# Substitutions in a minibinder against a DUF2190 family protein

The target was a DUF2190 family protein from Pseudomonadota.

Target sequence: MKTQAISLLTLSVLLAQDTLKGAWVTATGETPSGQAPLLGVTDTDGKQGQMVSVTAIGTASMNLKDIATSPVKQGDVVVYDGTMMVVPQSQLASYEGKVVGVVLYDAHQDSHAEILIR

Starting binder sequence: SELYEAKMKIAEEIADDAVDFLMELGVLKKGDYTLEFLSAELDGAILTANFKLNFKSGKPPMGIRVVVQ

Here is the predicted structure of the unmutated complex.
């Protein structure tokens, strides 16, 4: 049985589209695109038109599908600049102002990564 | 209790900050909402508070849950 993430601020959001658990969403329930501000990470799967819980502050289990193509490591930085990515901490200066999280434990790209939401 | 009241005050401040955050995101307008306290539970030193953000426009309410450690 997997240990649950610690959600310190959770907001309910009406989904604009079908969304999997561990996905970043905007405050209007949309998949991130362009320069849209992000709200947080979904706690559950949801269908368009359903309310889901979104963790905005705390730790969350982030789905690495379409985000990472290789294993991620503790201390790697989650960034959004029109595309969600995980990059090594050594590249942090290249993404100033675009950091949305930090990987807390090593994880395989075919799974979820526990992240601290920034 | 004194601990409950102290942490509840912090939770209320965090809920207000969450509202400010939503305004900065452009999805919430001043005067378009009310913030309703629903419940809080103190378990040991950890307080969990639930609020409801109601919209005068009629869109579905937003739940706000705050954990104060």
């Amino acid at each position: 049985m997997k240990t649950q993430a610690i959600s310190l601020l959770t907001l309910s959001v009406l989904l604009a589209q079908d969304t999997l658990k561990g996905a970043w969403v905007t405050a209007t329930g949309e998949t991130p695109s362009g320069q849209a501000p992000l709200l947080g990470v979904t706690d559950t799967d949801g269908k368009q038109g359903q309310m889901v819980s979104v963790t905005a502050i705390g730790t969350a289990s982030m789905n690495l599908k379409d985000i990472a193509t290789s294993p991620v490591k503790q201390g790697d930085v989650v960034v959004y600049d029109g595309t969600m990515m995980v990059v090594p901490q050594s590249q942090l200066a290249s993404y100033e102002g675009k950091v949305v999280g930090v990987v807390l434990y090593d994880a395989h790209q075919d799974s979820h990564a526990e992240i601290l939401i920034r | 209790s004194e601990l409950y009241e102290a942490k509840m005050k912090i939770a209320e401040e965090i809920a207000d900050d969450a509202v400010d955050f939503l305004m900065e995101l452009g999805v919430l307008k001043k005067g378009d909402y009310t913030l309703e306290f629903l419940s809080a539970e103190l378990d040991g030193a950890i307080l969990t508070a639930n609020f409801k953000l109601n919209f005068k426009s009629g869109k579905p309410p937003m739940g706000i849950r705050v954990v104060v450690q």

All structures and binding outcomes described here came from prediction, and none was measured.

## I14->T/D16->I

I14->T/D16->I strengthened predicted binding relative to the starting design. Both positions lay in the binder's first helix, and neither made steady contact with the target before or after substitution. In the binder's third strand, R65 gained a side-chain hydrogen bond and packing with target T10. Any benefit was therefore probably indirect, and could not be assigned to either substitution. This mutant became the incumbent, the design on which further substitutions were made.

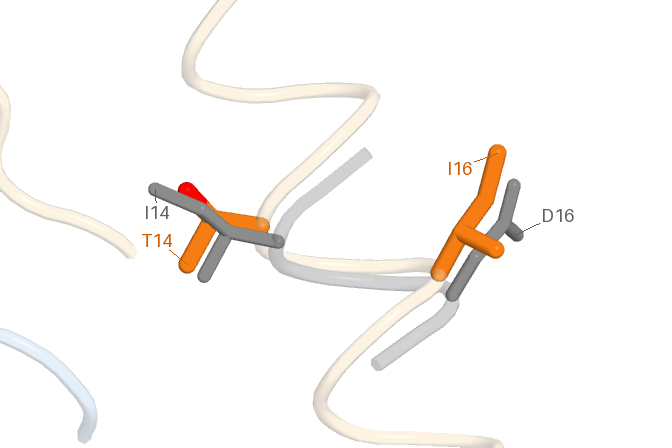
Binder I14->T/D16->I, with old side chains gray and new ones orange; target residues, blue where shown, were too distant to draw. In every panel, a dashed line is a polar contact in that particular model; the text counts only contacts that most of the models share.

## L25->K/V66->I

With L25->K/V66->I on the binder, predicted binding was down against the incumbent. In the first helix, L25 had packed against target P37, whereas lysine hydrogen-bonded to the backbone of target L38. Third-strand position 66 only grazed target L8 and L9 with either side chain. Binder L22 gained packing with target L11, but R65 lost its side-chain contacts with target T10. The new interactions may have been poor compensation for those lost, although neither substitution was tested alone. Both were discarded.

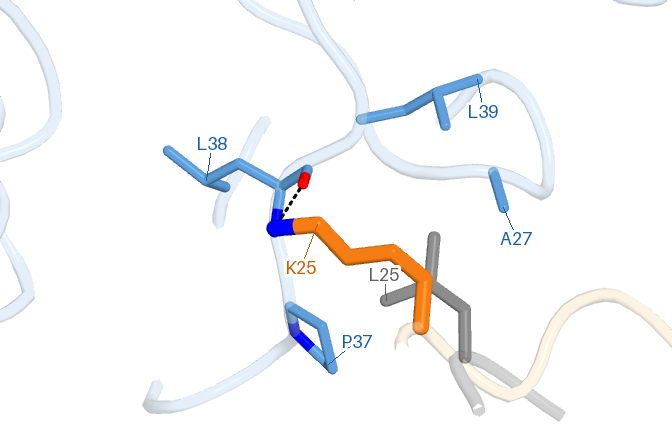
Binder L25->K with target A27, P37, L38 and L39.

## R65->N

The binder was changed by R65->N, and the predicted consequence was impaired binding. Asparagine preserved the main-chain hydrogen bond between the third strand and target T10, but lost arginine's additional hydrogen bond and packing with that residue. The shorter side chain probably could not reach across the paired strands. R65 was retained.

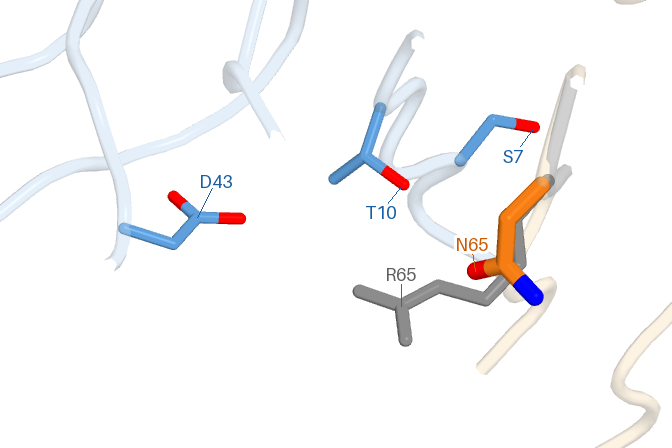
Binder R65->N with target S7, T10 and D43.

## V27->L

Mutant V27->L was modelled as a severely compromised binder. In the incumbent, loop residue V27 rested against target A27; with leucine, the binder could not be placed reliably on the target. Because both side chains are hydrophobic, the result suggested a constraint on size or shape. V27 was kept.

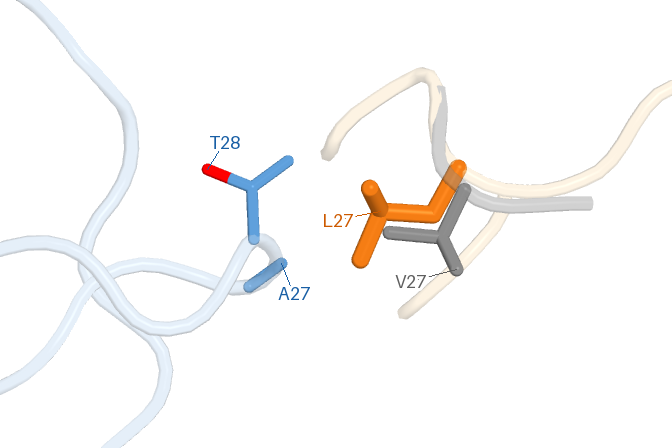
Binder V27->L with target A27 and T28.

## M62->S

M62->S greatly weakened predicted binding. M62, in the binder's third strand, had only brushed target L11 and S12, yet the serine mutant had no dependable bound arrangement. Such light contacts did not explain so large a loss, though methionine may have supplied hydrophobic bulk that supported the strand. The substitution was rejected.

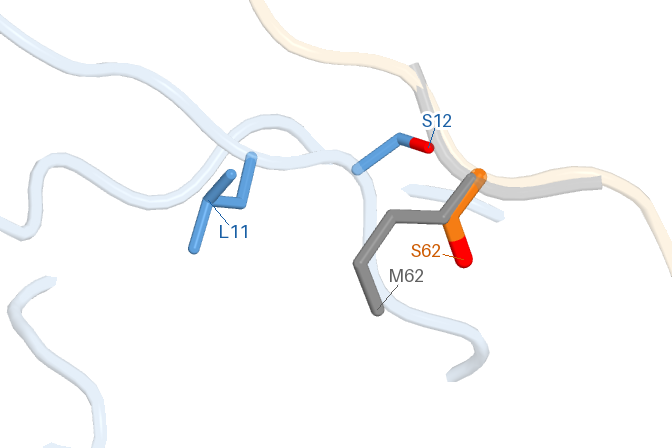
Binder M62->S, superimposed on the incumbent's pose, with target L11 and S12.

## F21->W

With F21->W on the binder, computed binding was up against the incumbent. Phenylalanine in the first helix had made only marginal contact with target L38 and L39, whereas tryptophan packed against target L39 and A56. The larger indole ring appeared to reach a nonpolar patch that phenylalanine left poorly covered. This mutant became the incumbent.

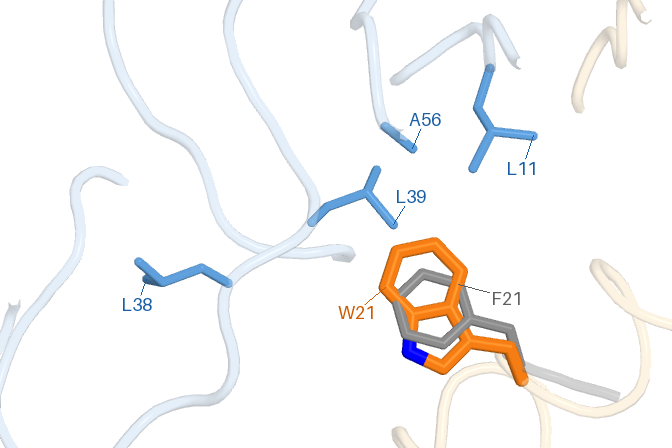
Binder F21->W with target L11, L38, L39 and A56.

## A45->K

The binder was altered by A45->K, with essentially no net effect on predicted binding. This loop position had no persistent target contact as either alanine or lysine, so the added length and charge were presumably accommodated outside the interface. The substitution was not carried forward.

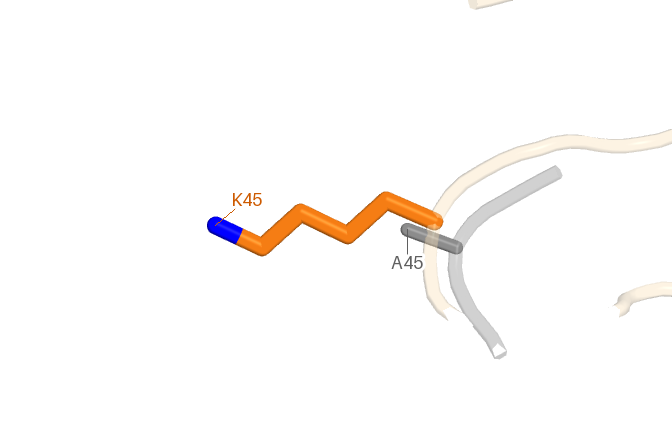
Binder A45->K, with no target residue near enough to draw.

## P60->F/R65->E

Mutant P60->F/R65->E behaved as a poorer binder in the prediction. At loop position 60, phenylalanine turned glancing contacts with target L14 and M51 into packing. Glutamate at position 65 kept the backbone pairing with target T10 but gave up the side-chain hydrogen bond and packing. The resemblance to R65->N made position 65 the likelier cause, while the separate effect of P60->F remained unknown. The incumbent stood.

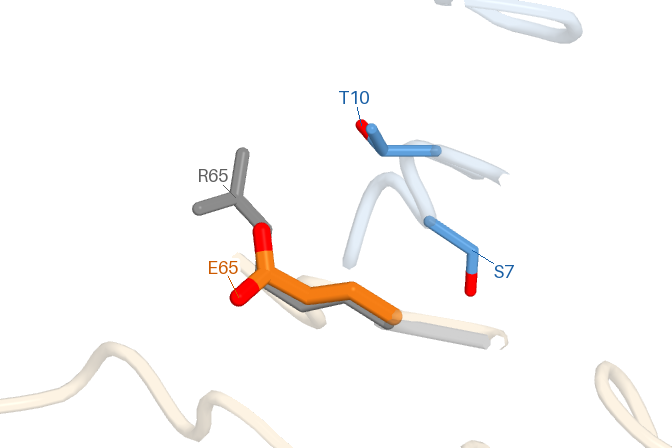
Binder R65->E with target S7 and T10.

## L22->E/P60->M

L22->E/P60->M sharply weakened modelled binding. Helix residue L22 had lightly touched target L11 and L39, as loop residue P60 had target L14 and M51, and the mutant yielded no trustworthy complex. A carboxylate beside those leucines could be costly to desolvate, but a contribution from P60->M could not be excluded. Neither substitution was kept.

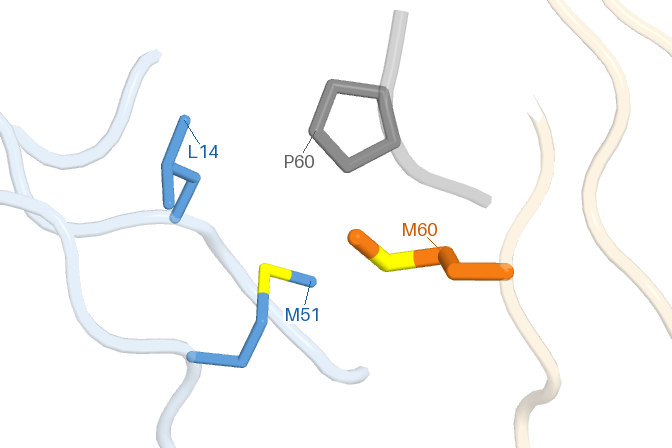
Binder P60->M, superimposed on the incumbent's pose, with target L14 and M51.

## E13->K/L28->A

With E13->K/L28->A on the binder, predicted binding rose above that of the incumbent. Neither helix position 13 nor loop position 28 steadily engaged the target in either design. Elsewhere, binder L25 gained packing against target A27, while binder M62 lost packing against target L11. This suggested a small shift in how the binder sat, but did not clearly explain the gain. The double mutant became the incumbent.

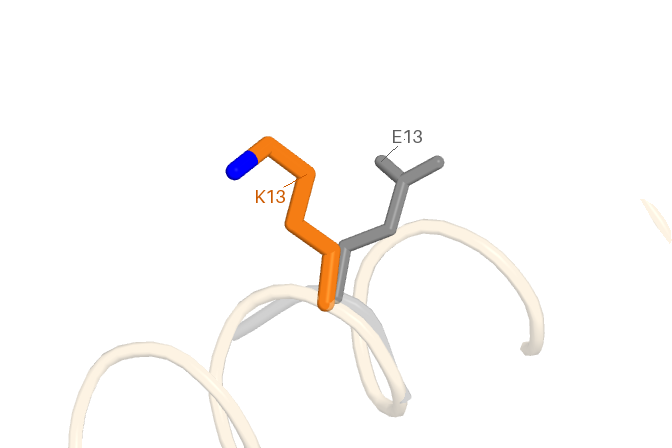
Binder E13->K, with no target residue within drawing range.

## E2->K/F51->W

The binder was changed by E2->K/F51->W, and no appreciable effect on binding was predicted. Position 2 in the first helix and position 51 in the second strand lacked stable target contacts before and after. Together, the charge reversal and larger aromatic ring appeared tolerated, but they were not adopted.

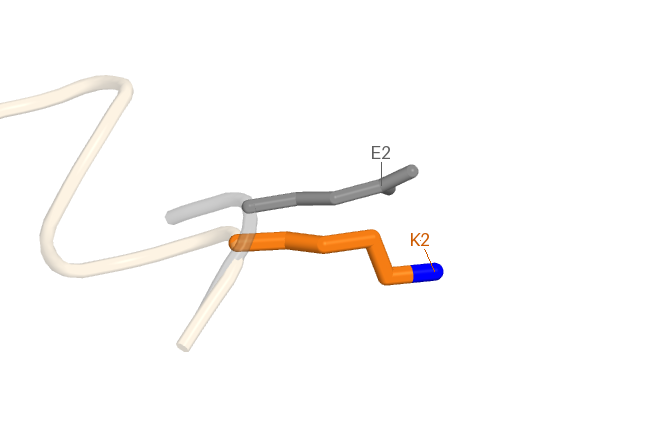
Binder E2->K from the double mutant, with no target residue close enough to show.

## T14->I/W21->L

Mutant T14->I/W21->L was predicted to be a much poorer binder. Restoring isoleucine at helix position 14 left that site without steady target contact. Leucine at position 21 merely grazed target L39, where tryptophan had packed against both L39 and A56, and the binder's terminal Q69 lost its packing with target L8. The result was consistent with a need for a large ring at position 21, although T14->I also undid part of an earlier favorable pair. T14 and W21 were retained.

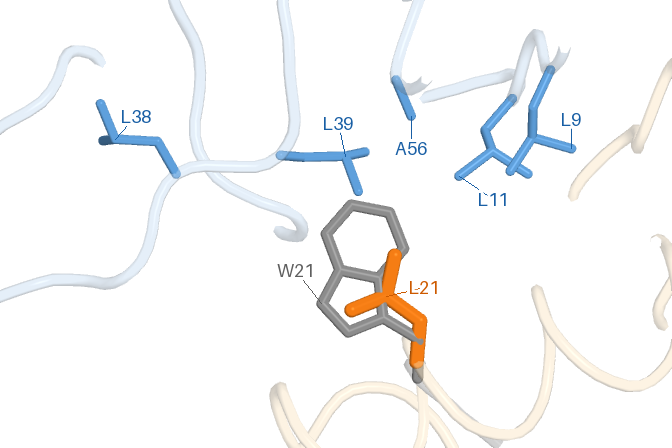
Binder W21->L with target L9, L11, L38, L39 and A56.

## E2->K

E2->K alone left predicted binding about unchanged. Again, neither glutamate nor lysine at this helix position held contact with the target. Comparison with E2->K/F51->W suggested that the pair had not concealed opposing effects. The incumbent was kept.

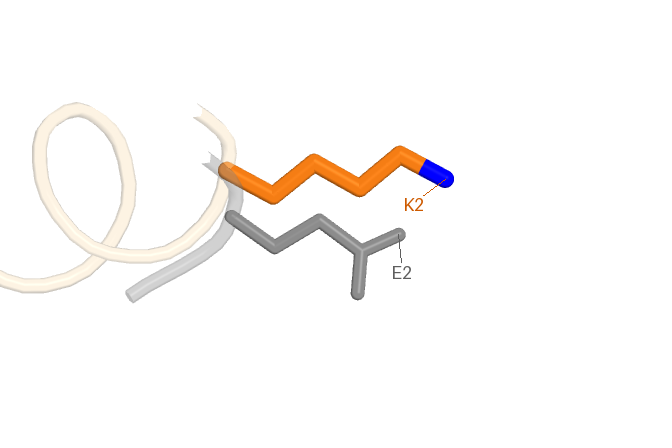
Binder E2->K alone, with no target residue near enough to draw.

## A18->V/G63->V

With A18->V/G63->V on the binder, modelled binding fell below that of the incumbent. Helix position 18 still packed against target L9, and third-strand position 63 kept its backbone hydrogen bonds with target S12. However, binder V27 lost its packing with target A27. Added bulk at either site may have shifted the binder enough to loosen that loop contact. Both substitutions were dropped.

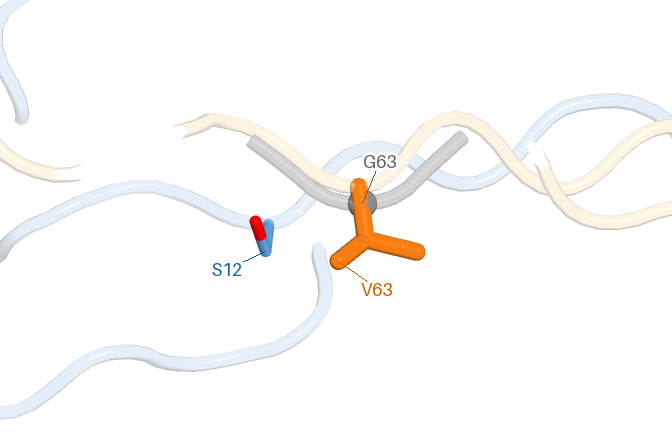
Binder G63->V with target S12.

## L22->V/Q69->W

The binder was altered by L22->V/Q69->W, and a large impairment of predicted binding followed. In the incumbent, helix residue L22 skimmed target L11 and L39, and terminal Q69 lay against target L8. The mutant's position on the target was too uncertain to assign contacts. Valine's low helix propensity or tryptophan's bulk could have been responsible. The incumbent was unchanged.

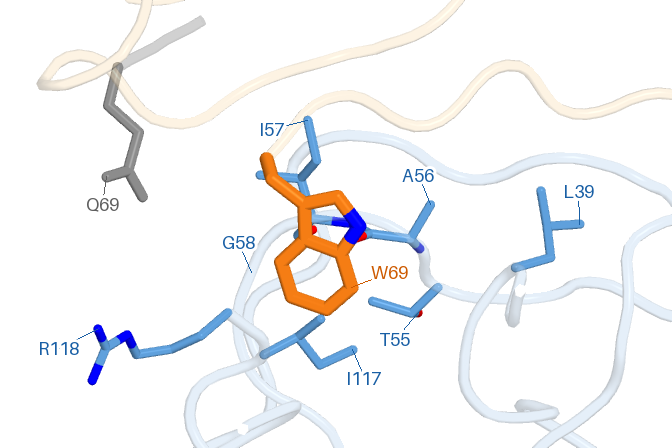
Binder Q69->W, superimposed on the incumbent's pose, with target residues including L39, A56, I57 and I117.

## G63->H/V66->I

Mutant G63->H/V66->I was computed to be a compromised binder. Both third-strand positions kept their interactions: backbone hydrogen bonds from position 63 to target S12, and faint contact from position 66 to target L8 and L9. The contacts thus did not explain the decline. Both sites had been changed in other unfavorable pairs, but neither alone. The mutant was discarded.

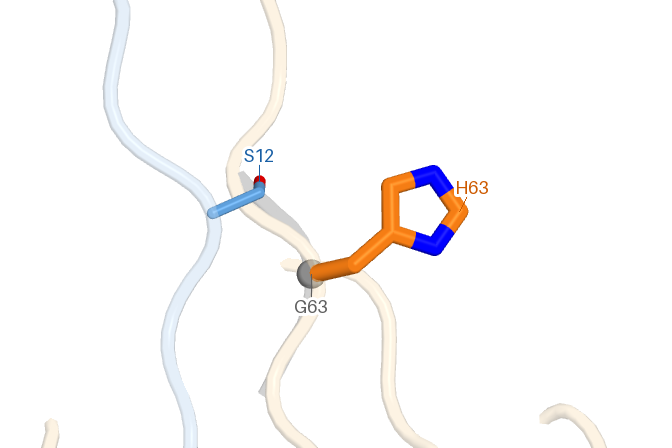
Binder G63->H with target S12.

## Final design and target preferences

The best design carried E13->K/I14->T/D16->I/F21->W/L28->A. It was predicted to bind far better than the starting design, with a confidently modelled interface.

Final binder sequence: SELYEAKMKIAEKTAIDAVDWLMELGVAKKGDYTLEFLSAELDGAILTANFKLNFKSGKPPMGIRVVVQ

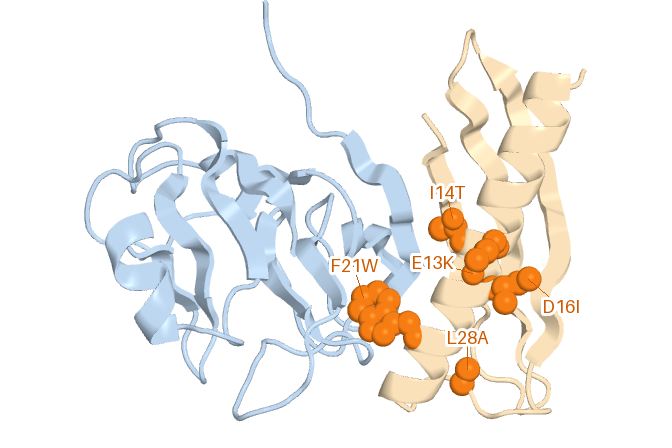
The whole final complex, with the target pale blue, the binder pale orange and side chains that differ from the start as orange spheres.

The predictions favored a binder strand paired with the target's, with backbone hydrogen bonds from binder G63, R65 and V67 to target S12, T10 and L8, respectively. Hydrophobic I64 and V67 covered target L11 and L8, and Q69 added packing against target L8. Arginine was preferred at position 65, apparently for its reach to target T10; its packing persisted in the final model, although its side-chain hydrogen bond did not.

Beside the strand, the predictions favored nonpolar binder side chains of suitable size: small A18 against target L9, large aromatic W21 against target L39 and A56, L25 against target A27 and P37, and compact V27 against target A27. The clearest changes to avoid were leucine at 27, serine at 62 and asparagine at 65. Paired substitutions argued more tentatively against a smaller residue at 21, replacement of L22, lysine at 25, glutamate at 65, and extra bulk at 18, 63, 66 or 69.